# Meeting a Lysine: Designing a Minibinder for a DUF6668 Family Protein

Let me begin with a lysine. It sat on the target's surface at the end of a helix, and it offered a binder two things at once: a positive charge to pair with, and a long greasy stem for an aromatic ring to lie against. Our target was a DUF6668 family protein from Nesterenkonia, and the sequence shown may be just one of its domains.

Target sequence: MPWPRIPVQDHRLITVAGLHGGAGTSTVTAMLGEQALDAGTGWPVASGWVRPLPRLGVVVVARTHWAGVAAAEDFTQQWLAGELNDSRLLGLILVDDAPRLLEWQRRAVKRLVRKAPLGAHIPWVESWRVQPPDFTKPPKRLQKITRQFHQSAEEEEA

The binder was a helical minibinder of 63 residues, and it was the first current lead.

Starting design: MMTLAEVVATLTPSQKRLVKKVAEIIESDDRKMILNWLRGMSRNKGSPDAKLAREVYDKIKAA

Computed backbone of the complex, before any changes:
Amino acid sequence: MPWPRIPVQDHRLITVAGLHGGAGTSTVTAMLGEQALDAGTGWPVASGWVRPLPRLGVVVVARTHWAGVAAAEDFTQQWLAGELNDSRLLGLILVDDAPRLLEWQRRAVKRLVRKAPLGAHIPWVESWRVQPPDFTKPPKRLQKITRQFHQSAEEEEA
Amino acid sequence: MMTLAEVVATLTPSQKRLVKKVAEIIESDDRKMILNWLRGMSRNKGSPDAKLAREVYDKIKAA
């Protein structure tokens, strides 16, 4: 089944899209900063009045639970098959929703992050259970992820 | 048009290793899928494979 397209009129540098409900797009959008748009769930495609329409740079997000891994597997297969060329895939971010991963989850994360142009894994952050993330001074791992996606988003398509 | 196997035979050893690596990563030897991964990786400046991915992409695409 093709991924549902969602029209996006706010053509920011980075568009963040969830592969399922509750994937963590708001957290990832906050991490990536003001040049990122949270598009919700679906595959975003540029729309609007101004022509020509750009090809959006999209980061897709999924959790590392069973349904999230299944969605990421299905998505990467469709993207590799060339079925999602109406926007540019910048990469995939997998976000933990539990303090510890099971062995099958660890293997799935390792395998999936290699299938996208950029792959990243955000491990469990205990403090996010009780307060919103503070990205003014993020950990170095998250700084690196942010820098990589911004760099990729700024590159011209070939 | 050359087959994927015929193109791979013309590659340098490092280029051949990248094709084998890509096929393992994506779990497929489909030409279209390999090209899509290579194009995507060629734009990842932080990857040591980016330049090599572009070279291999161009060779396979041109064949």

The lysine is target Lys115. In the starting model, binder Glu27 formed a salt bridge with it, while binder Trp37 packed against it and against target Leu80. Binder Ile25 and Ile26 added greasy contacts nearby. Binder Lys32, Asn36 and Asn44 used their side chains to hydrogen-bond to the target's backbone at Ala81, Leu80 and Pro117. At the far edge lay the target's acidic tail, Glu155 to Ala158, close to binder Arg43 and Lys45.

Everything here, structures and outcomes alike, was computed at the modelled interface, not measured. Each candidate was compared with the current lead, so try guessing each result from its heading.

## W37E/N44M

Our calculations indicated that W37E/N44M strongly disfavored complex formation with the target, so the current lead stayed as it was. Trp37 had packed on target Leu80 and Lys115 and hydrogen-bonded to the backbone of Arg114; Asn44 had reached the backbone of Pro117. The variant's model was too uncertain to read new contacts from. Glutamate cannot supply tryptophan's broad aromatic surface, nor methionine asparagine's polar group, which may be why the pair failed. The two effects could not be separated.

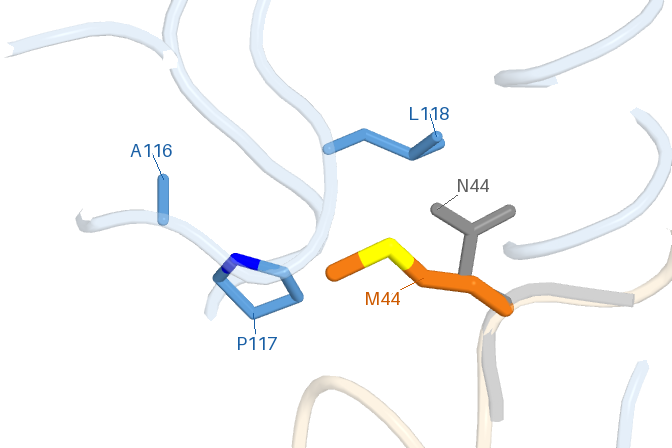
N44M, with the old side chain in gray and the new one in orange, laid onto the earlier design's pose beside target Ala116, Pro117 and Leu118 in blue. These views use one predicted model apiece and draw its polar contacts as dashes; the discussion ignores those that don't recur across predictions.

## K45N

It was the K45N variant whose binding came next, and that binding was predicted to be on par with that of the current lead, which we kept. Lys45 had formed a salt bridge with target Glu155. Asn45 gave up the charge but hydrogen-bonded to the same glutamate and still packed on it. One polar contact probably stood in for the other.

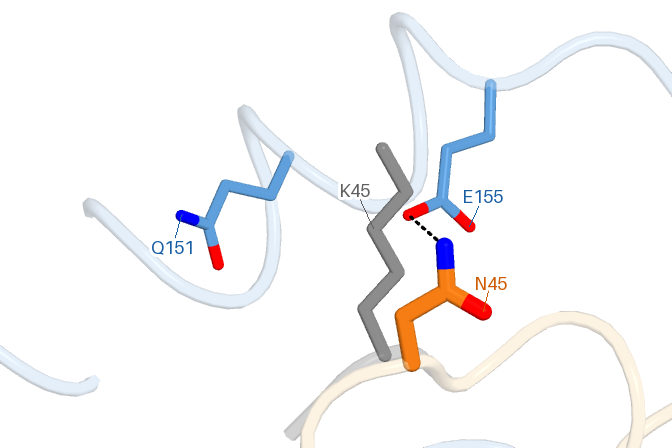
K45N beside target Gln151 and Glu155.

## N36D/K45R

Against the target, the N36D/K45R variant was predicted to perform far worse than the current lead, and neither mutation was kept. Asn36 had packed on target Leu80 and hydrogen-bonded to its backbone; Lys45 had paired with Glu155. No trustworthy new contacts emerged. Arginine keeps lysine's positive charge, so the likelier suspect was the aspartate, which brought a negative charge to a position that had worked with a neutral amide. That remained a guess, because the mutations came together.

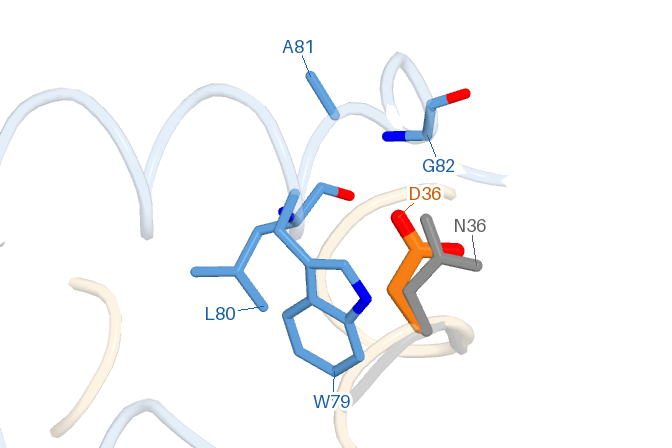
N36D, laid onto the earlier design's pose, near target Trp79, Leu80, Ala81 and Gly82.

## K32R/N44Q

As long as K32R/N44Q was included, the binder was predicted to underperform the current lead by a wide margin, so the lead went on unchanged. Both mutations kept the general chemistry and enlarged the side chain. Lys32 had packed on target Ala81 and hydrogen-bonded to its backbone, and Asn44 had bonded to the backbone of Pro117. The new pose could not be relied upon. Perhaps these spots are sensitive to size as well as polarity, though we could not say which change mattered more.

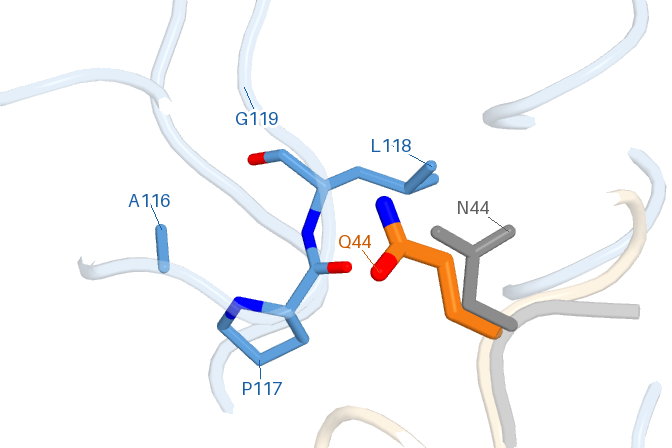
N44Q, laid onto the earlier design's pose, near target Ala116, Pro117, Leu118 and Gly119.

## K21R/I26L

With K21R/I26L, the binder was predicted to bind the target far less tightly, and the current lead held. Leu26 still packed on target Leu80, as Ile26 had. Residue 21 lost its faint touch on Arg114. The more telling change was at a residue nobody had mutated: binder Glu27 lost its salt bridge with target Lys115. That loss may account for much of the drop, but not for which mutation caused it.

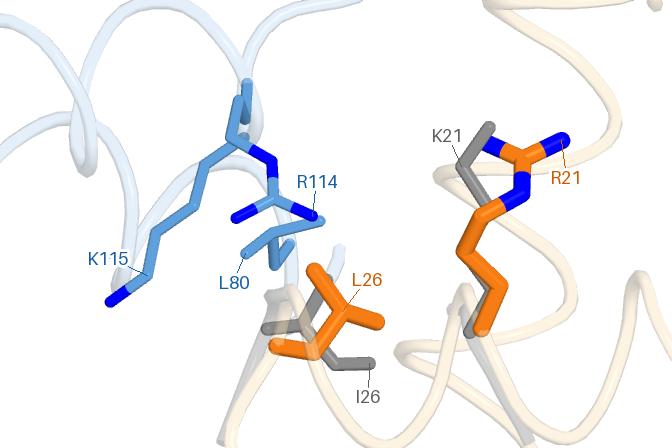
K21R and I26L near target Leu80, Arg114 and Lys115.

## R39T

Our calculations indicated that R39T disfavored complex formation with the target, and the current lead kept its arginine. Arg39 had only grazed target Asn85, and Thr39 did not reach the target reliably. Binder Lys32 also lost its packing on target Ala81. Threonine is shorter and uncharged, so it probably had less to offer at this edge.

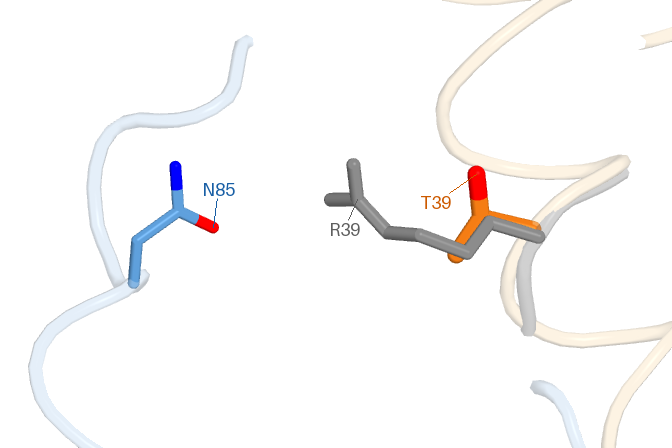
R39T beside target Asn85.

## E27W/K32F

It was the E27W/K32F variant whose binding we assessed next, and that binding was predicted to be far weaker than that of the current lead, which carried on. Two charged residues had become aromatic. Glu27 had paired with target Lys115, and Lys32 had held the backbone of Ala81. The model gave no dependable view of the replacements. Neither aromatic side chain can form a salt bridge, a plausible reason for the loss at position 27, but the shares of blame stayed unknown.

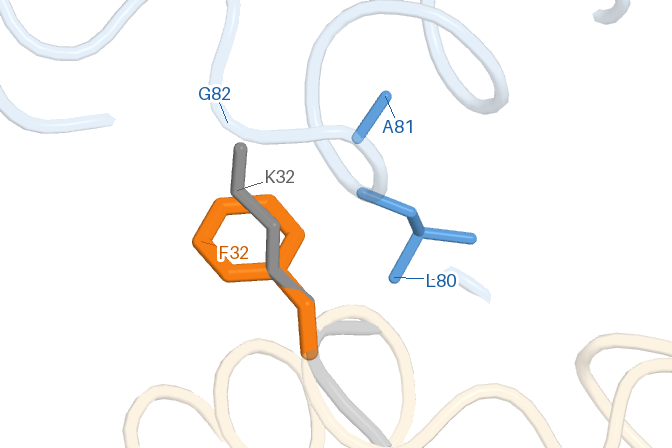
K32F, laid onto the earlier design's pose, near target Leu80, Ala81 and Gly82.

## K21E

Against the target, the K21E variant was predicted to perform on par with the current lead, and it was not carried forward. Lys21 had made only slight contact with target Arg114, a residue of like charge. Glu21 formed a salt bridge with that arginine. The chemistry looked better, yet the prediction hardly moved; the contacts do not tell us why.

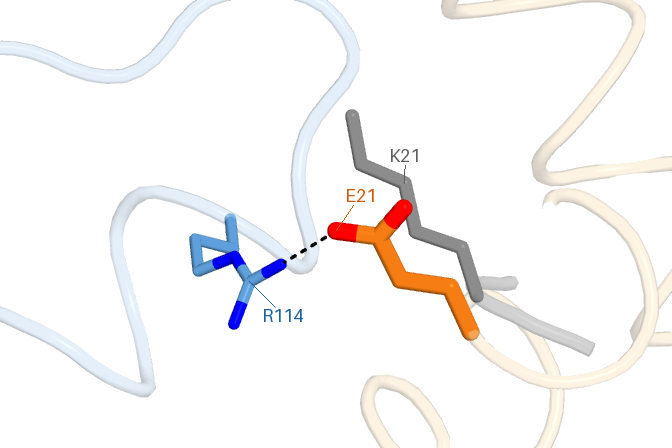
K21E beside target Arg114.

## E27K/R54H

As long as E27K/R54H was included, the binder was predicted to underperform the current lead badly, so both original residues stayed. Lys27 lost the salt bridge with target Lys115 and held no steady contact. His54 likewise lost the light touch Arg54 had made on target Ala158. Putting a lysine opposite a lysine swaps attraction for repulsion, which probably hurt.

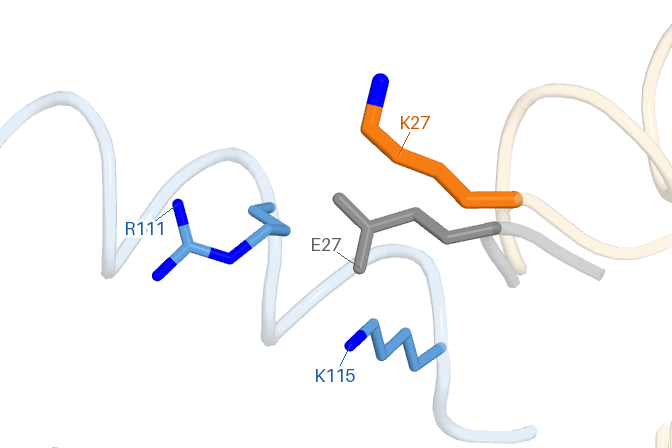
E27K near target Arg111 and Lys115.

## E27Q

With E27Q, the binder was predicted to bind the target less tightly, and Glu27 remained in the current lead. Glutamine is nearly the same size as glutamate but carries no charge. Gln27 made no lasting contact with the target, and binder Lys32 lost its packing on target Ala81. Since shape barely changed, the missing charge is the natural suspect.

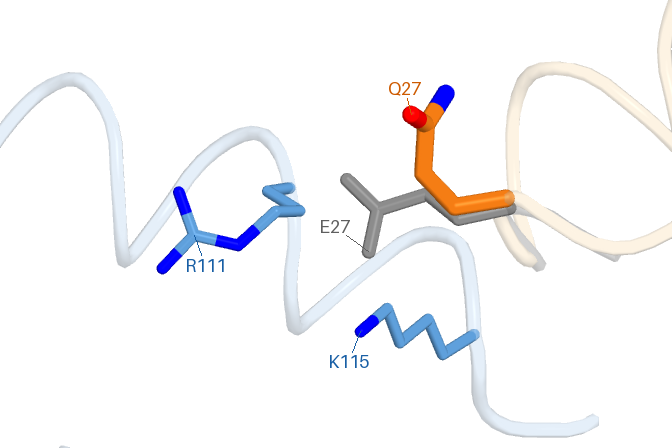
E27Q near target Arg111 and Lys115.

## E27K

Our calculations indicated that E27K, now on its own, disfavored complex formation with the target, and the current lead was retained. Again the salt bridge with target Lys115 vanished and nothing steady replaced it, as expected if like charges repel. The loss was plain, but smaller than when R54H came along, which hints that the histidine added harm of its own.

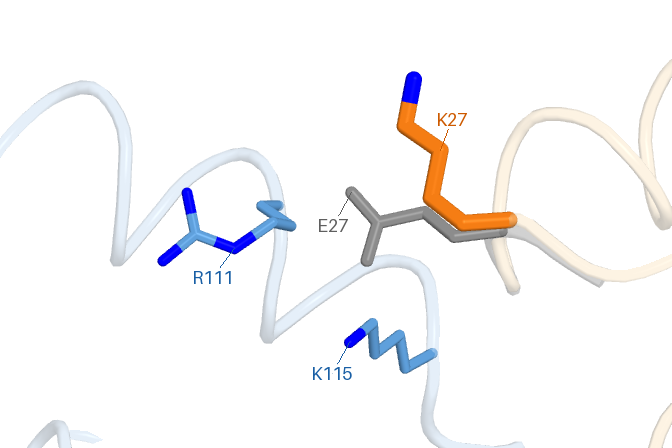
E27K, as a single mutation, near target Arg111 and Lys115.

## R39K/M41I

It was the R39K/M41I variant whose binding we assessed here, and that binding was predicted to be stronger than that of the current lead. Both mutations were carried forward. Ile41 packed on target Pro117, where Met41 had only skimmed Ala116 and Pro117. Lys39 had no steady contact, and binder Met33 lost its packing on target Ala81. The firmer greasy contact at Pro117 may have helped, though the pair was never split.

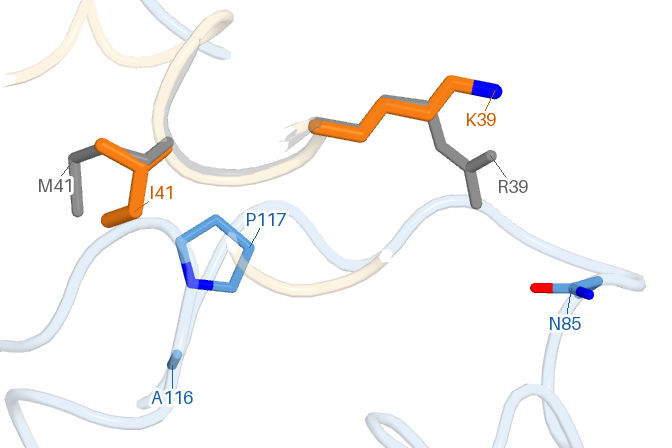
R39K and M41I near target Asn85, Ala116 and Pro117.

## E27D/N36H

Against the target, the E27D/N36H variant was predicted to perform far worse than the current lead, which kept Glu27 and Asn36. Glu27 had paired with target Lys115; Asn36 had packed on Leu80 and bonded to its backbone. No reliable contacts could be read for the new residues. Aspartate keeps the charge on a shorter side chain, so reach may matter at 27, but the histidine could equally have been at fault.

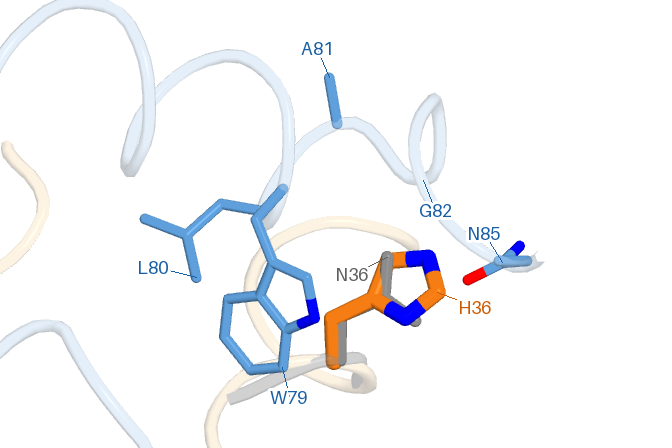
N36H, laid onto the earlier design's pose, near target Trp79, Leu80, Ala81, Gly82 and Asn85.

## I41F/R43L

As long as I41F/R43L was included, the binder was predicted to outbind the current lead, and the pair became part of it. Arg43 had packed on target Glu157 but sat close to two target arginines, Arg55 and Arg88. Leu43 packed on Arg88 and Glu157 without that clash of charge, a likely benefit. Phe41 touched Pro117 only lightly. Elsewhere, binder Glu27 gained a salt bridge with target Arg111, and binder Met33 regained Ala81. Credit belongs to the pair.

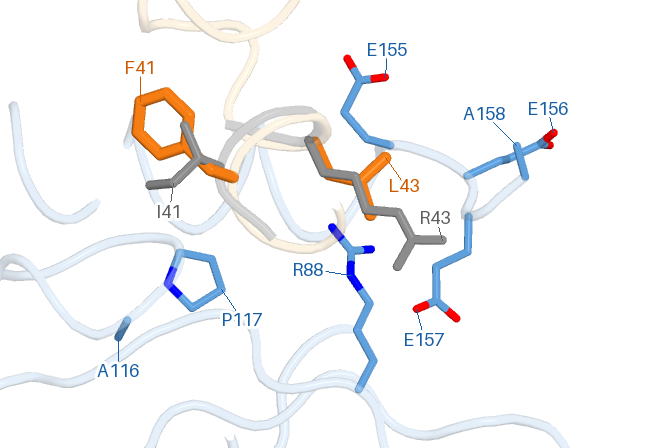
I41F and R43L near target Arg88, Ala116, Pro117 and the tail from Glu155 to Ala158.

## L43I

With L43I, the binder was predicted to bind the target less tightly, so Leu43 stayed in the current lead. Isoleucine is the same size as leucine and just as greasy, and it packed on the same target residues, Arg88 and Glu157. The contacts do not explain the loss.

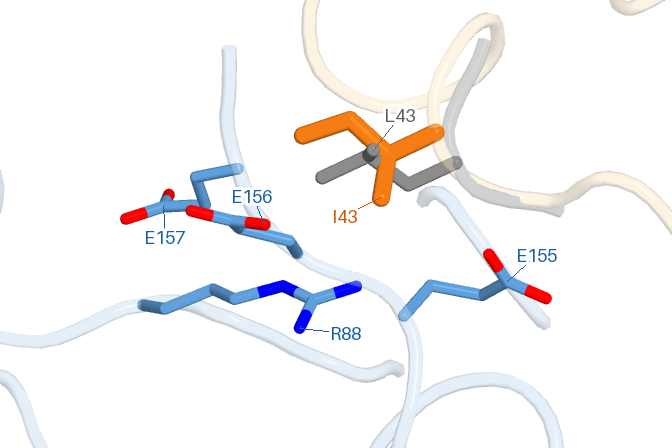
L43I near target Arg88, Glu155, Glu156 and Glu157.

## N36Y/W37S

Our calculations indicated that N36Y/W37S strongly disfavored complex formation with the target, and the current lead stood. Asn36 had held target Leu80, by packing and through its backbone; Trp37 had covered Leu80 and Lys115 and bonded to the backbone of Arg114. The variant's pose was too doubtful to interpret. Serine is far too small to replace tryptophan's packing, a probable part of the problem, with tyrosine's share unresolved.

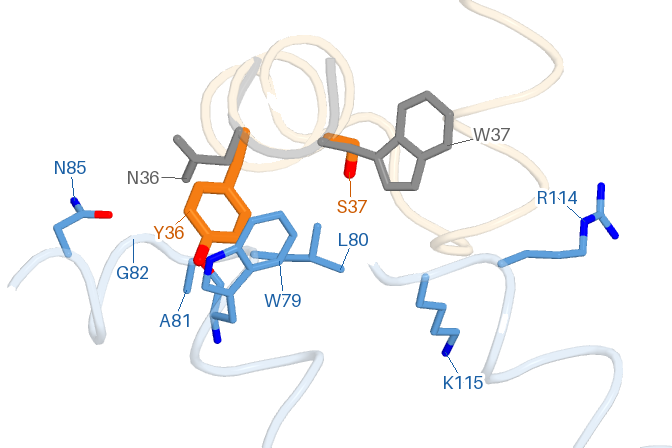
N36Y and W37S, laid onto the earlier design's pose, near target Trp79, Leu80, Ala81, Gly82, Asn85, Arg114 and Lys115.

## I25L/G40F

It was the I25L/G40F variant whose binding we turned to next, and that binding was predicted to be far weaker than that of the current lead, which was left alone. Phe40 packed on target Trp79, Lys115, Ala116 and Pro117, where Gly40 had only brushed Pro117. Yet Glu27 lost its salt bridge with Lys115, Trp37 its packing there, and Lys32 its bond to the backbone of Ala81. The bulky ring may have displaced better contacts, though I25L could have contributed.

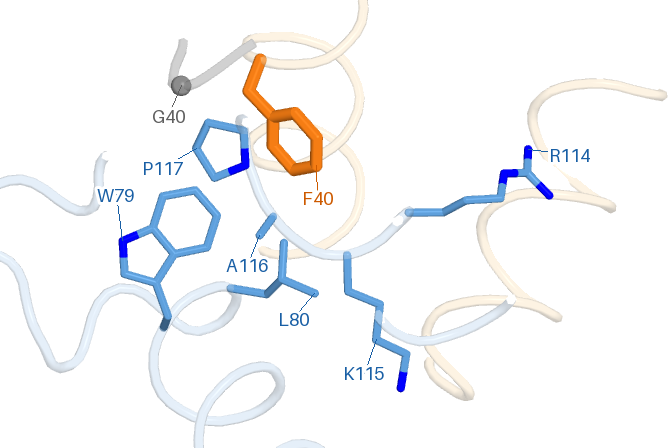
G40F near target Trp79, Leu80, Arg114, Lys115, Ala116 and Pro117.

## L43G

Against the target, the L43G variant was predicted to perform better than the current lead, and it took over that role. Leu43's packing on target Arg88 and Glu157 disappeared, but Gly43 hydrogen-bonded through its own backbone to Ser152. Binder Lys39 now packed on target Glu157 and Ala158, and Phe41 packed on Pro117. Removing a bulky side chain may have let the neighbors settle closer.

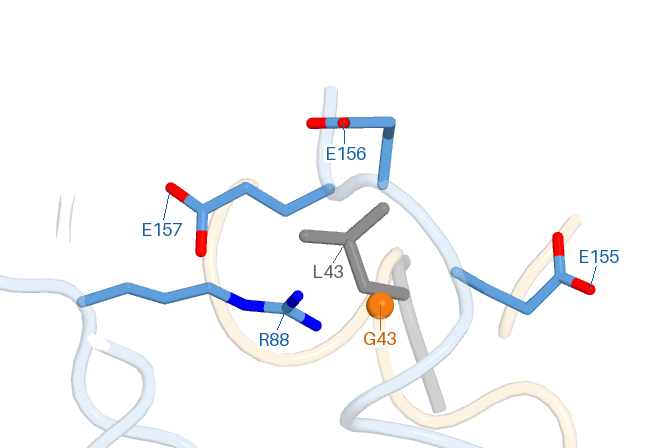
L43G near target Arg88, Glu155, Glu156 and Glu157.

## The design we ended with

That last candidate was the best overall, and it was predicted to bind far better than the starting design. It differed by R39K, M41F and R43G.

Final design: MMTLAEVVATLTPSQKRLVKKVAEIIESDDRKMILNWLKGFSGNKGSPDAKLAREVYDKIKAA

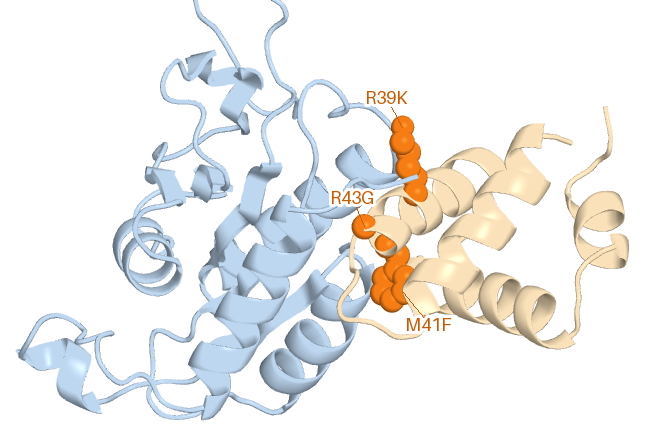
The whole final complex, with the target in pale blue, the binder in pale orange, and the side chains that differ from the start as orange spheres.

## What this target wants from a binder

The predictions favored a negative charge at binder position 27, facing target Lys115 and Arg111. Glutamine and lysine each did worse there alone; aspartate and tryptophan failed only in company, so their verdicts are less certain.

Next to it, they favored keeping Trp37 over target Leu80 and Lys115, and the polar side chains of Lys32, Asn36 and Asn44 on the target's backbone. Every replacement tried at these four positions went with a large loss, but always as part of a pair. Ile25 and Ile26 are best kept for the same cautious reason, and bulk at Gly40 looks risky.

Near target Pro117, a greasy residue at position 41 looked favorable, with phenylalanine in the final design. Beside the acidic tail, lysine served well at 39, while threonine did worse. At 43, glycine was favored over leucine, and leucine over isoleucine; arginine gave way only in a paired change. Positions 21 and 45 were forgiving: K21E and K45N changed little.

So, for this site, the predictions favor an acid for the lysine, an aromatic ring beside it, well-fitted polar groups along the backbone, and little bulk near the tail. Whether the design truly binds is a question for the bench.